# An antibody Fv against a Leucoagaricus DUF5648 protein

The starting design is an antibody Fv that sits with both chains on its target, the DUF5648 domain-containing protein of Leucoagaricus sp. SymC.cos.

Target sequence: MSNGVWNDHFYATSSPEIGAAGPGGFVEELPAGYVFLTQVPGTTPLYRCFFPAPANDHFHTANKAEFDEAVSNGCQPVEPVSGTIGFLYSRRVCGAIPLYRVYNPITMDHFYTSNKAERDTAVSSGGYKSEGIVGYVLRA

Starting design: VH: EVQLVESGGDLVKPGGSLKLSCAASRFEVEQYLMSWVRQTPDKRLEWVATIGEDGDLKYYPDSVKGRFTISRDNAKNTLYLQMSSLRSEDTAMYYCARKLGNSKFYWGQGTSVTVSS VL: DVVMTQTPLSLPVSLGDQASISCRSSQSLFKNQGNFLVHWYLQKPGQSPKVLMYKLPYRSSGVSDRFSGSGSGTDFTLKISRVEAEDLGVYFCSQGFQQLDTFGAGTKLELK

The predicted pose of the binder on its target:
């Protein structure tokens, strides 16, 4: 359901001491960006869950109410069961850039990118509708 | 809890102008698509404007395109609707709304606009 | 523009009844993988509309499981399994599939 080239899975450098990307999880060609594995001041949890068949859609939000609502409608938090996969900035600080969320109403899938040109193309000609900014991630 | 409070509704003459404001709290308007939706005296709902994240995407129906401008001020966490060339059919309760994703509106309290000579 | 036509415009009920409200779109709203970009709102007197169902068949947080929604192609239905006093008001459907959001005219759920 997710776009294989722009995988909706990603991970950032691990600890409050910002470093190189941690092992495993980001798309080799086009990572969406990095998040912290532990909370750093100015950051908020990034939640992830999976809508199973028929949607087959990975969903990400930093909005707790949105996440809880998704879970109540059958979105399944997996690894970890809390749904928290990392921490990202809630504002444009420390050089962080927007993580855009877009949705294709025909395929019913989400696509995530920090590349504004990719977001613009997805909205203008790719059949996607913008769903705003999830939060702010570190550049790859 | 998310809160949206509209203001600036008034009685204006046809051809006049009015600027509506919507003060948002407990979320950043920059991150969400924000909309104005109006409810006319016959209780029908009509979407009138949407502004995307960052403020670079703006959408309007033909009924208001060219006359209404949606904008925002991030420092004040405030959404605006600048209305010009007002007509009697623009008479309505105007609601500010946050779009959560592209899926649904979360509505404010509304501000009343009456266009009458 | 997609026109959303609601029926009935008024639905008198007794408390405890099952209620069903219909909304028809002027164009097919493509169903993919179980969802439609069709939403239901409830507006109580003196209040702004509140989201009840979204991206059918999903239910908004805090909304009773007495509410369910379904649809196919052009026909969408909101059902209330047991009407309670707090359910009374005007129900609006809407679509977000096209670029422009459009709303039905509303259905007033009221006591007989």
């Amino acid at each position: 359901m997710s776009n294989g080239v722009w995988n909706d899975h990603f991970y950032a450098t691990s600890s409050p001491e910002i470093g190189a990307a941690g092992p495993g999880g980001f798309v080799e060609e086009l990572p969406a960006g990095y998040v912290f594995l532990t909370q750093v001041p100015g950051t908020t949890p990034l939640y992830r869950c999976f809508f199973p068949a028929p949607a087959n859609d990975h969903f990400h939000t930093a909005n707790k109410a949105e996440f809880d609502e998704a879970v109540s409608n059958g979105c399944q938090p997996v690894e970890p069961v809390s749904g928290t996969i990392g921490f990202l900035y809630s504002r444009r600080v420390c050089g962080a850039i927007p993580l855009y969320r877009v949705y294709n109403p025909i395929t019913m899938d989400h696509f995530y990118t920090s590349n504004k040109a990719e977001r613009d193309t997805a909205v203008s000609s790719g059949g996607y509708k913008s769903e705003g900014i999830v939060g702010y991630v570190l550049r790859a | 809890e998310v809160q949206l409070v509209e203001s600036g509704g008034d009685l204006v003459k046809p051809g006049g102008s009015l600027k509506l404001s919507c003060a948002a709290s407990r979320f950043e308007v920059e991150q969400y698509l924000m909309s104005w939706v109006r409810q006319t005296p016959d209780k029908r709902l009509e979407w009138v404007a949407t502004i995307g994240e960052d403020g670079d995407l703006k959408y309007y129906p033909d009924s208001v395109k060219g006359r209404f401008t949606i904008s925002r001020d991030n420092a004040k966490n405030t959404l605006y609707l600048q209305m010009s060339s007002l007509r009697s059919e623009d008479t309505a309760m105007y609601y500010c709304a946050r779009k959560l994703g592209n899926s649904k509106f979360y509505w404010g309290q509304g501000t009343s606009v009456t266009v009458s000579s | 523009d997609v026109v959303m036509t609601q029926t009935p415009l008024s639905l008198p009920v007794s408390l405890g009844d099952q209620a069903s409200i219909s909304c028809r779109s002027s164009q097919s709203l493509f169903k993919n993988q179980g969802n439609f970009l069709v939403h239901w709102y409830l507006q109580k007197p003196g209040q702004s509309p509140k989201v009840l169902m979204y991206k059918l068949p999903y239910r908004s947080s805090g909304v009773s499981d007495r509410f369910s929604g379904s649809g196919s192609g052009t026909d969408f239905t909101l059902k209330i399994s047991r009407v309670e006093a707090e359910d009374l008001g005007v129900y609006f459907c809407s679509q977000g599939f096209q670029q422009l959001d459009t709303f039905g005219a509303g259905t007033k759920l009221e006591l007989k």

Numbering runs sequentially along each chain, not by an antibody scheme. Acidic heavy-chain residues in the CDR-H1 and CDR-H2 loops meet target R92, K116 and R119. CDR-H3 reaches target E66, E69 and K129, while the light chain covers target E69, N73 and the surface around Y103. Every structure, and every gain, loss or tie, is estimated by computation, not measured.

## The light-chain loops and CDR-H2

Light-chain Y58R+S60R is predicted to bind more weakly than the start, which is the incumbent, or best design so far. R58 rests against target F51 and N73 as the tyrosine does, but R60 loses the serine's hydrogen bond to target E69, and light-chain Y54 loses its own. An opposite charge nearby does not guarantee a salt bridge.

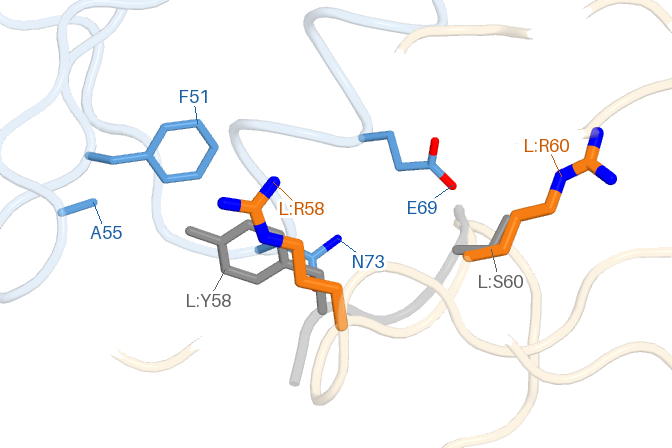
Light-chain Y58R+S60R beside target F51, E69 and N73, with old side chains gray, new ones orange and target residues blue. Throughout, dashed lines are the polar contacts of just the one model drawn; the text counts only contacts that most of the models share.

With heavy-chain D56E+R98Y, predicted affinity is lower. D56 forms salt bridges with target K116 and R119, whereas the longer glutamate keeps only K116. Y98 gives up the arginine's marginal contact with target N63. The missing bridge is a plausible cause, though the swaps are not separated.

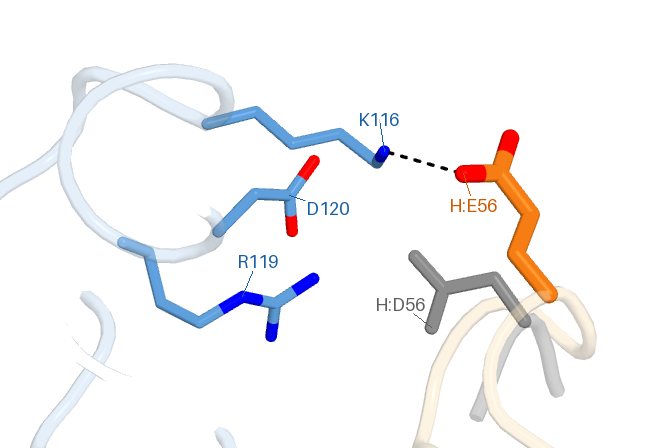
Heavy-chain D56E with target K116, R119 and D120.

Light-chain G34D leaves predicted affinity about the same, and the incumbent stays. The glycine only grazes target P54 and the aspartate finds no lasting partner, suggesting a peripheral position.

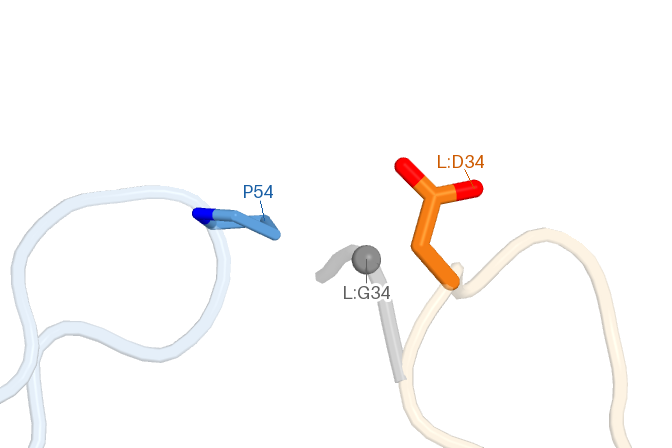
Light-chain G34D near target P54.

The heavy-chain E53A+R98K design has lower predicted affinity. E53 bridges to target R119, hydrogen-bonds to S130 and lies against Y100, G132 and I133. Alanine manages only contact with G132 and a backbone hydrogen bond to R119, while K98 holds nothing steadily. New contacts from heavy-chain D54 apparently do not compensate.

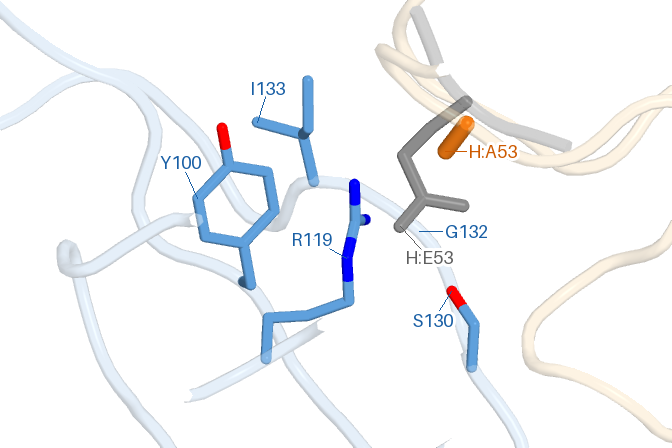
Heavy-chain E53A among target Y100, R119, S130, G132 and I133.

## CDR-H3 and the surrounding contacts

Heavy-chain G101L is predicted to bind far more weakly. The glycine skims target E66, R101 and E131. Leucine reaches target F59, but heavy-chain L100 comes off E66, and hydrogen bonds from heavy-chain Q31 and light-chain S60 disappear. Such scattered losses suggest that bulk here shifts the whole Fv.

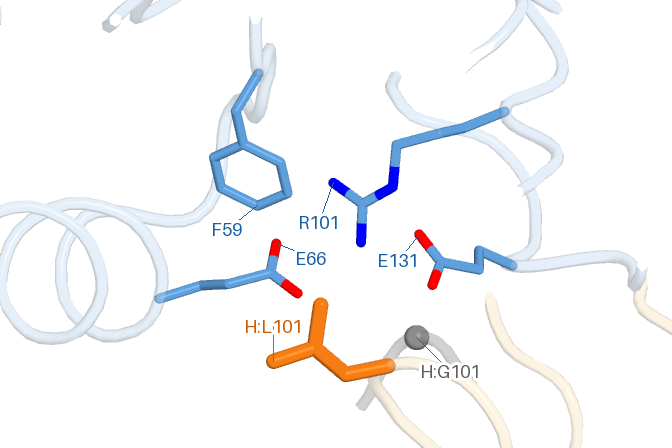
Heavy-chain G101L with target F59, E66, R101 and E131.

Predicted affinity is lower for heavy-chain D54Y. Tyrosine keeps the hydrogen bond to target Y100 and adds packing against Y100 and K116, but the salt bridge with target R92 becomes a hydrogen bond. The charge seems to be worth more than the added surface.

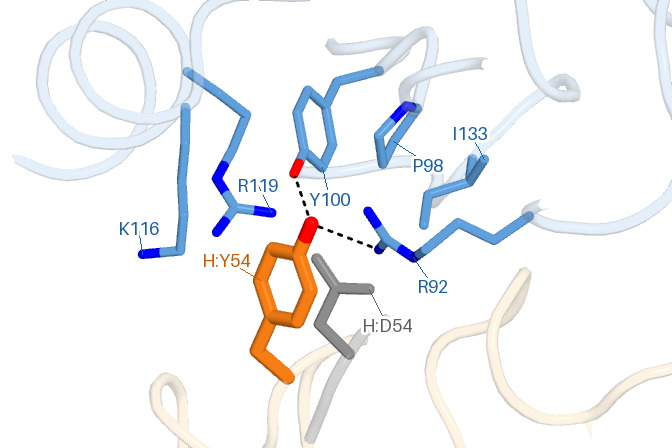
Heavy-chain D54Y beside target R92, Y100 and K116.

The light-chain swap S61E also lowers predicted affinity. Either residue touches target E69 and hydrogen-bonds to it through the backbone, so the local contacts do not explain the result. Repulsion between the glutamates is one possibility.

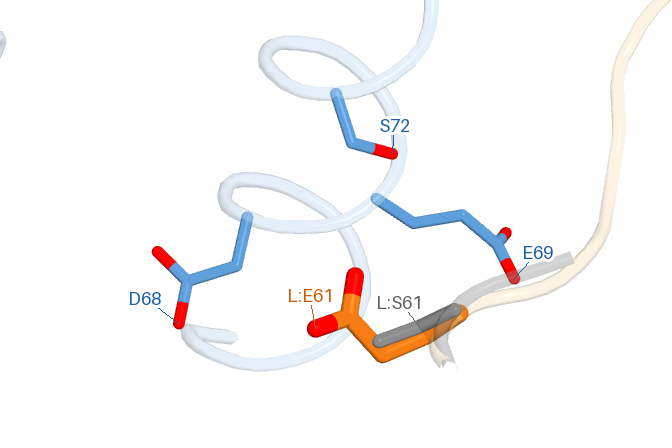
Light-chain S61E near target D68, E69 and S72.

Combining heavy-chain D56L + light-chain N35Y gives much lower predicted affinity. Leucine forfeits the aspartate's bridges to target K116 and R119 and replaces them with nothing. Y35 adds target A55 to the asparagine's contact with M108, while contacts elsewhere in both chains lapse. Removing an acid from a basic patch probably contributes.

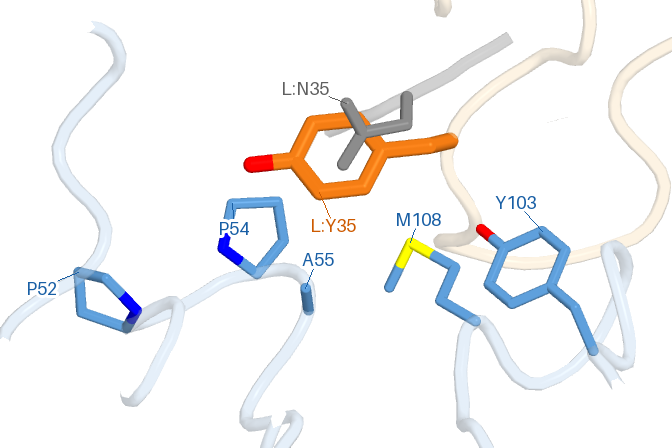
Light-chain N35Y with target A55, Y103 and M108.

Heavy-chain N102S+K104M is expected to bind much more weakly. N102 hydrogen-bonds along the target strand from K129 to E131, whereas serine merely brushes K129. Uncharged methionine cannot keep the lysine's salt bridge with target E69. This design alone cannot show which loss matters more.

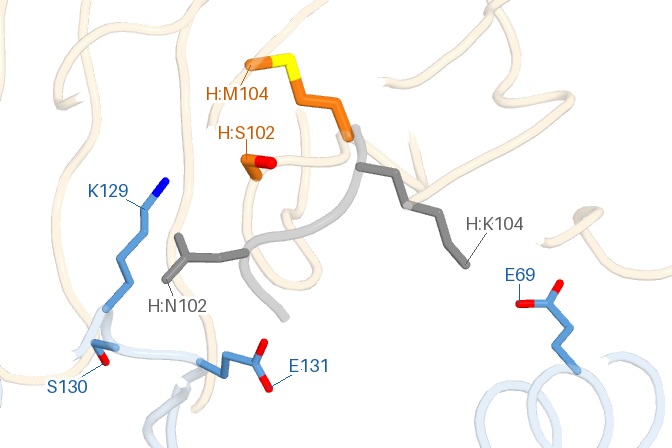
Heavy-chain N102S+K104M beside target E69, K129, S130 and E131.

For heavy-chain Q31Y + light-chain Y54N, predicted affinity is far lower. Y31 keeps the backbone pairing with target I133 and spreads onto S90 and Y136, but lacks the glutamine's side-chain hydrogen bond to I133. In the light-chain framework, the smaller N54 still bonds to target E69 but neither packs against it nor reaches N73. Either swap could be responsible.

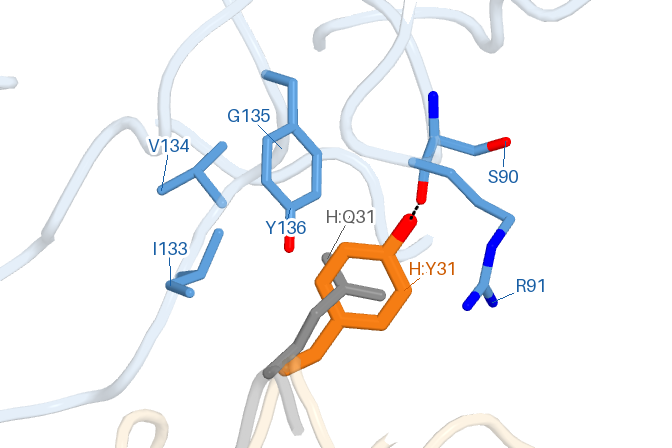
Heavy-chain Q31Y among target S90, I133 and Y136.

## Around target R92, E66 and K129

Heavy-chain D54E is predicted to bind more tightly and becomes the incumbent. Glutamate retains the bridge to target R92 and the hydrogen bond to Y100, and now also lies against Y100 and K116. It appears to supply the packing that tyrosine offers without sacrificing the charge. Heavy-chain L57 settles onto target R119 and V123, although heavy-chain E30 loses its bridge to R92.

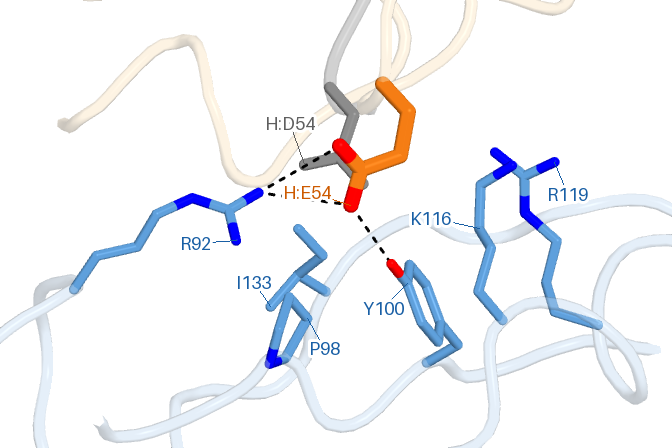
Heavy-chain D54E beside target R92, Y100 and K116.

Against this incumbent, heavy-chain L100F+G101R has far lower predicted affinity. Phenylalanine covers target E66 as leucine does, and the arginine presses on target F59 and E66 where glycine makes only glancing contact. The echo of G101L suggests that this position lacks room, though L100F may share the blame.

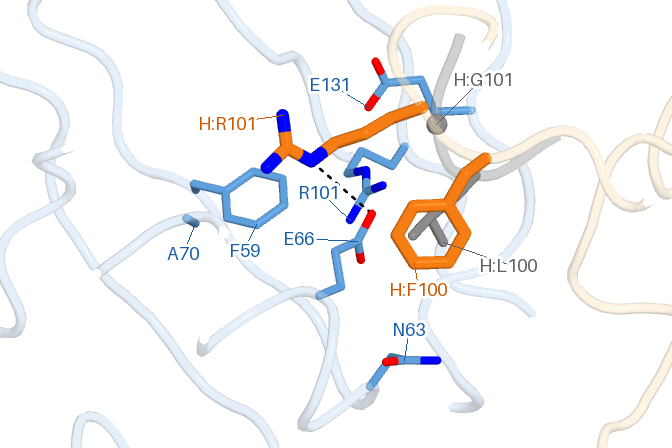
Heavy-chain L100F+G101R with target F59, E66, R101 and E131.

Light-chain N35Y+S61K is modelled as binding more weakly. Y35 expands a faint contact with target M108 into packing across A55, Y103 and M108. K61 keeps the backbone hydrogen bond to target E69 but loses the serine's packing and forms no salt bridge. With S61E, this hints that small size matters more than charge here, although K61 is not tested alone.

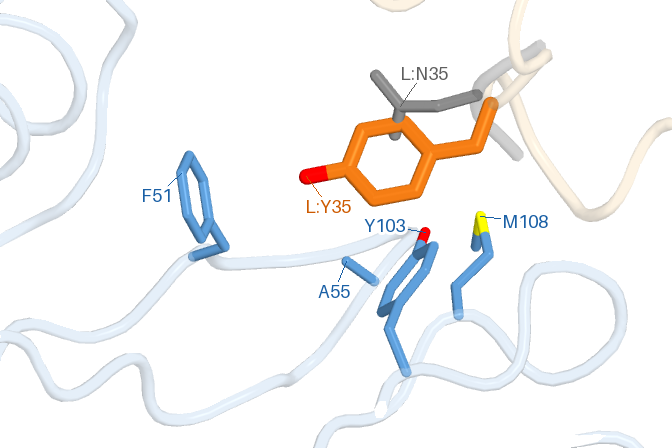
Light-chain N35Y near target F51, A55, Y103 and M108.

With heavy-chain E28N+N102S, predicted affinity is higher, and both swaps join D54E in the incumbent. Position 28 trades a salt bridge with target R91 for a hydrogen bond to the backbone of S90, and heavy-chain E30 regains its bridge to target R92. S102 gives up packing against target K129 and a backbone hydrogen bond to E131. Neither swap can be credited alone, but the tolerance of serine points toward K104M as the likelier liability in the earlier pair.

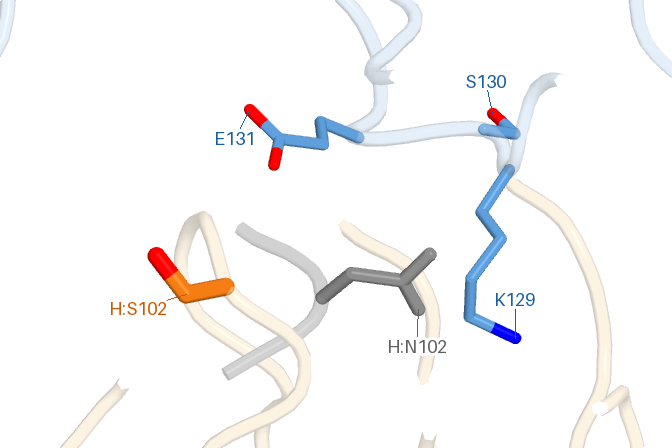
Heavy-chain N102S beside target K129, S130 and E131.

## CDR-H1 and CDR-H2 near target I133 and R119

The heavy-chain Q31N+G52Y design is predicted to bind more weakly than the updated incumbent. N31 keeps the backbone pairing with target I133, while its side-chain hydrogen bonds move from I133 and V134 to S90 and Y136. Y52 leans on target R119 and S130, where glycine has no stable contact. It may crowd heavy-chain E53, which loses its hold on target Y100 and S130.

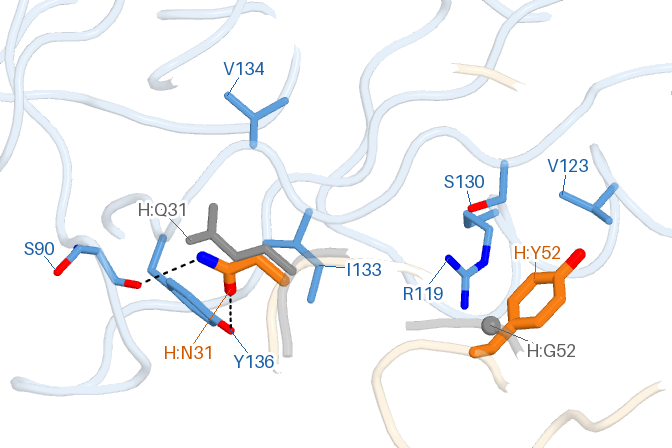
Heavy-chain Q31N+G52Y with target S90, R119, S130, I133 and Y136.

Heavy-chain L57F makes little difference to predicted affinity and is not kept. Leucine sits against target R119 and V123, whereas phenylalanine only skirts R119 and S130. Gains elsewhere, including a bridge from heavy-chain E54 to target R119, may offset the looser fit.

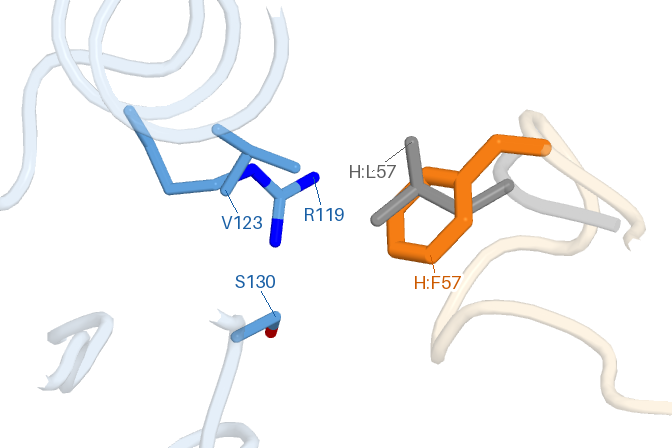
Heavy-chain L57F near target R119, V123 and S130.

For heavy-chain Q31N alone, predicted affinity is essentially unchanged, and the incumbent stands. Asparagine again preserves the backbone pairing with target I133 and redirects its side chain to S90 and Y136. This apparently even trade implicates G52Y in the paired design's decline.

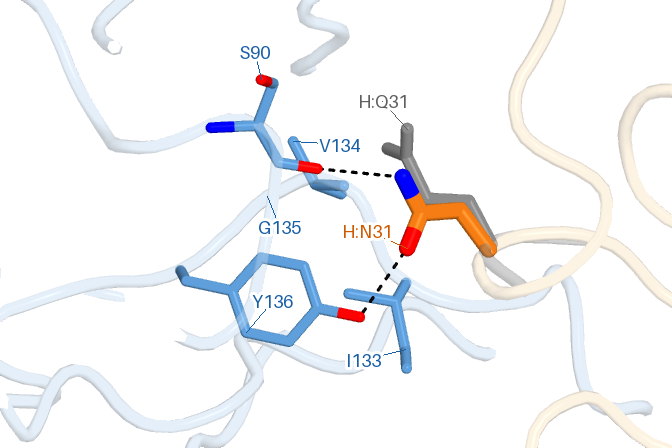
Heavy-chain Q31N among target S90, I133, V134 and Y136.

## The interface as a whole

The best design carries heavy-chain E28N+D54E+N102S and an unchanged light chain. It is predicted to bind far more tightly than the start, with a confidently modelled interface.

Final design: VH: EVQLVESGGDLVKPGGSLKLSCAASRFNVEQYLMSWVRQTPDKRLEWVATIGEEGDLKYYPDSVKGRFTISRDNAKNTLYLQMSSLRSEDTAMYYCARKLGSSKFYWGQGTSVTVSS VL: DVVMTQTPLSLPVSLGDQASISCRSSQSLFKNQGNFLVHWYLQKPGQSPKVLMYKLPYRSSGVSDRFSGSGSGTDFTLKISRVEAEDLGVYFCSQGFQQLDTFGAGTKLELK

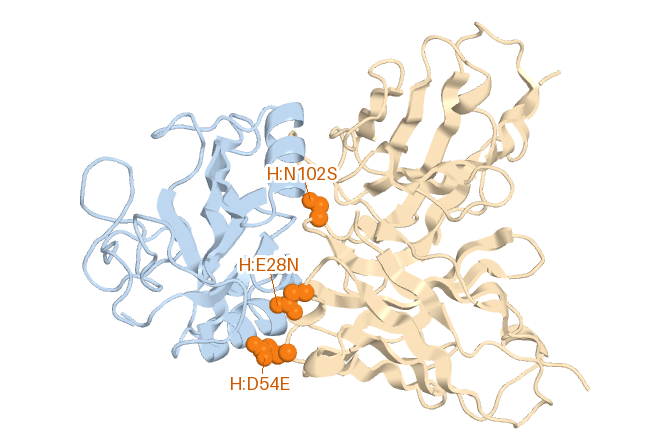
The final complex, with the target pale blue, the binder pale orange and side chains that differ from the start as orange spheres.

The predictions favor acids of suitable length facing target R92, K116 and R119: glutamate at heavy-chain 30, 53 and 54, and aspartate at 56. Around target E69 and N73, they favor keeping the positive heavy-chain K104, the aromatic light-chain Y54 and Y58, and the small, polar light-chain S60 and S61. Heavy-chain 31 pairs with the backbone of target I133 and accepts either glutamine or asparagine, while nonpolar light-chain L37 and F97 cover the surface around target P105.

They disfavor bulk in place of heavy-chain G101 and probably G52, removal of the CDR-H2 acids, and long charged side chains in place of the CDR-L2 serines. On this target, added packing seems to raise predicted affinity only when the side chain keeps its charge pairing and fits the available space.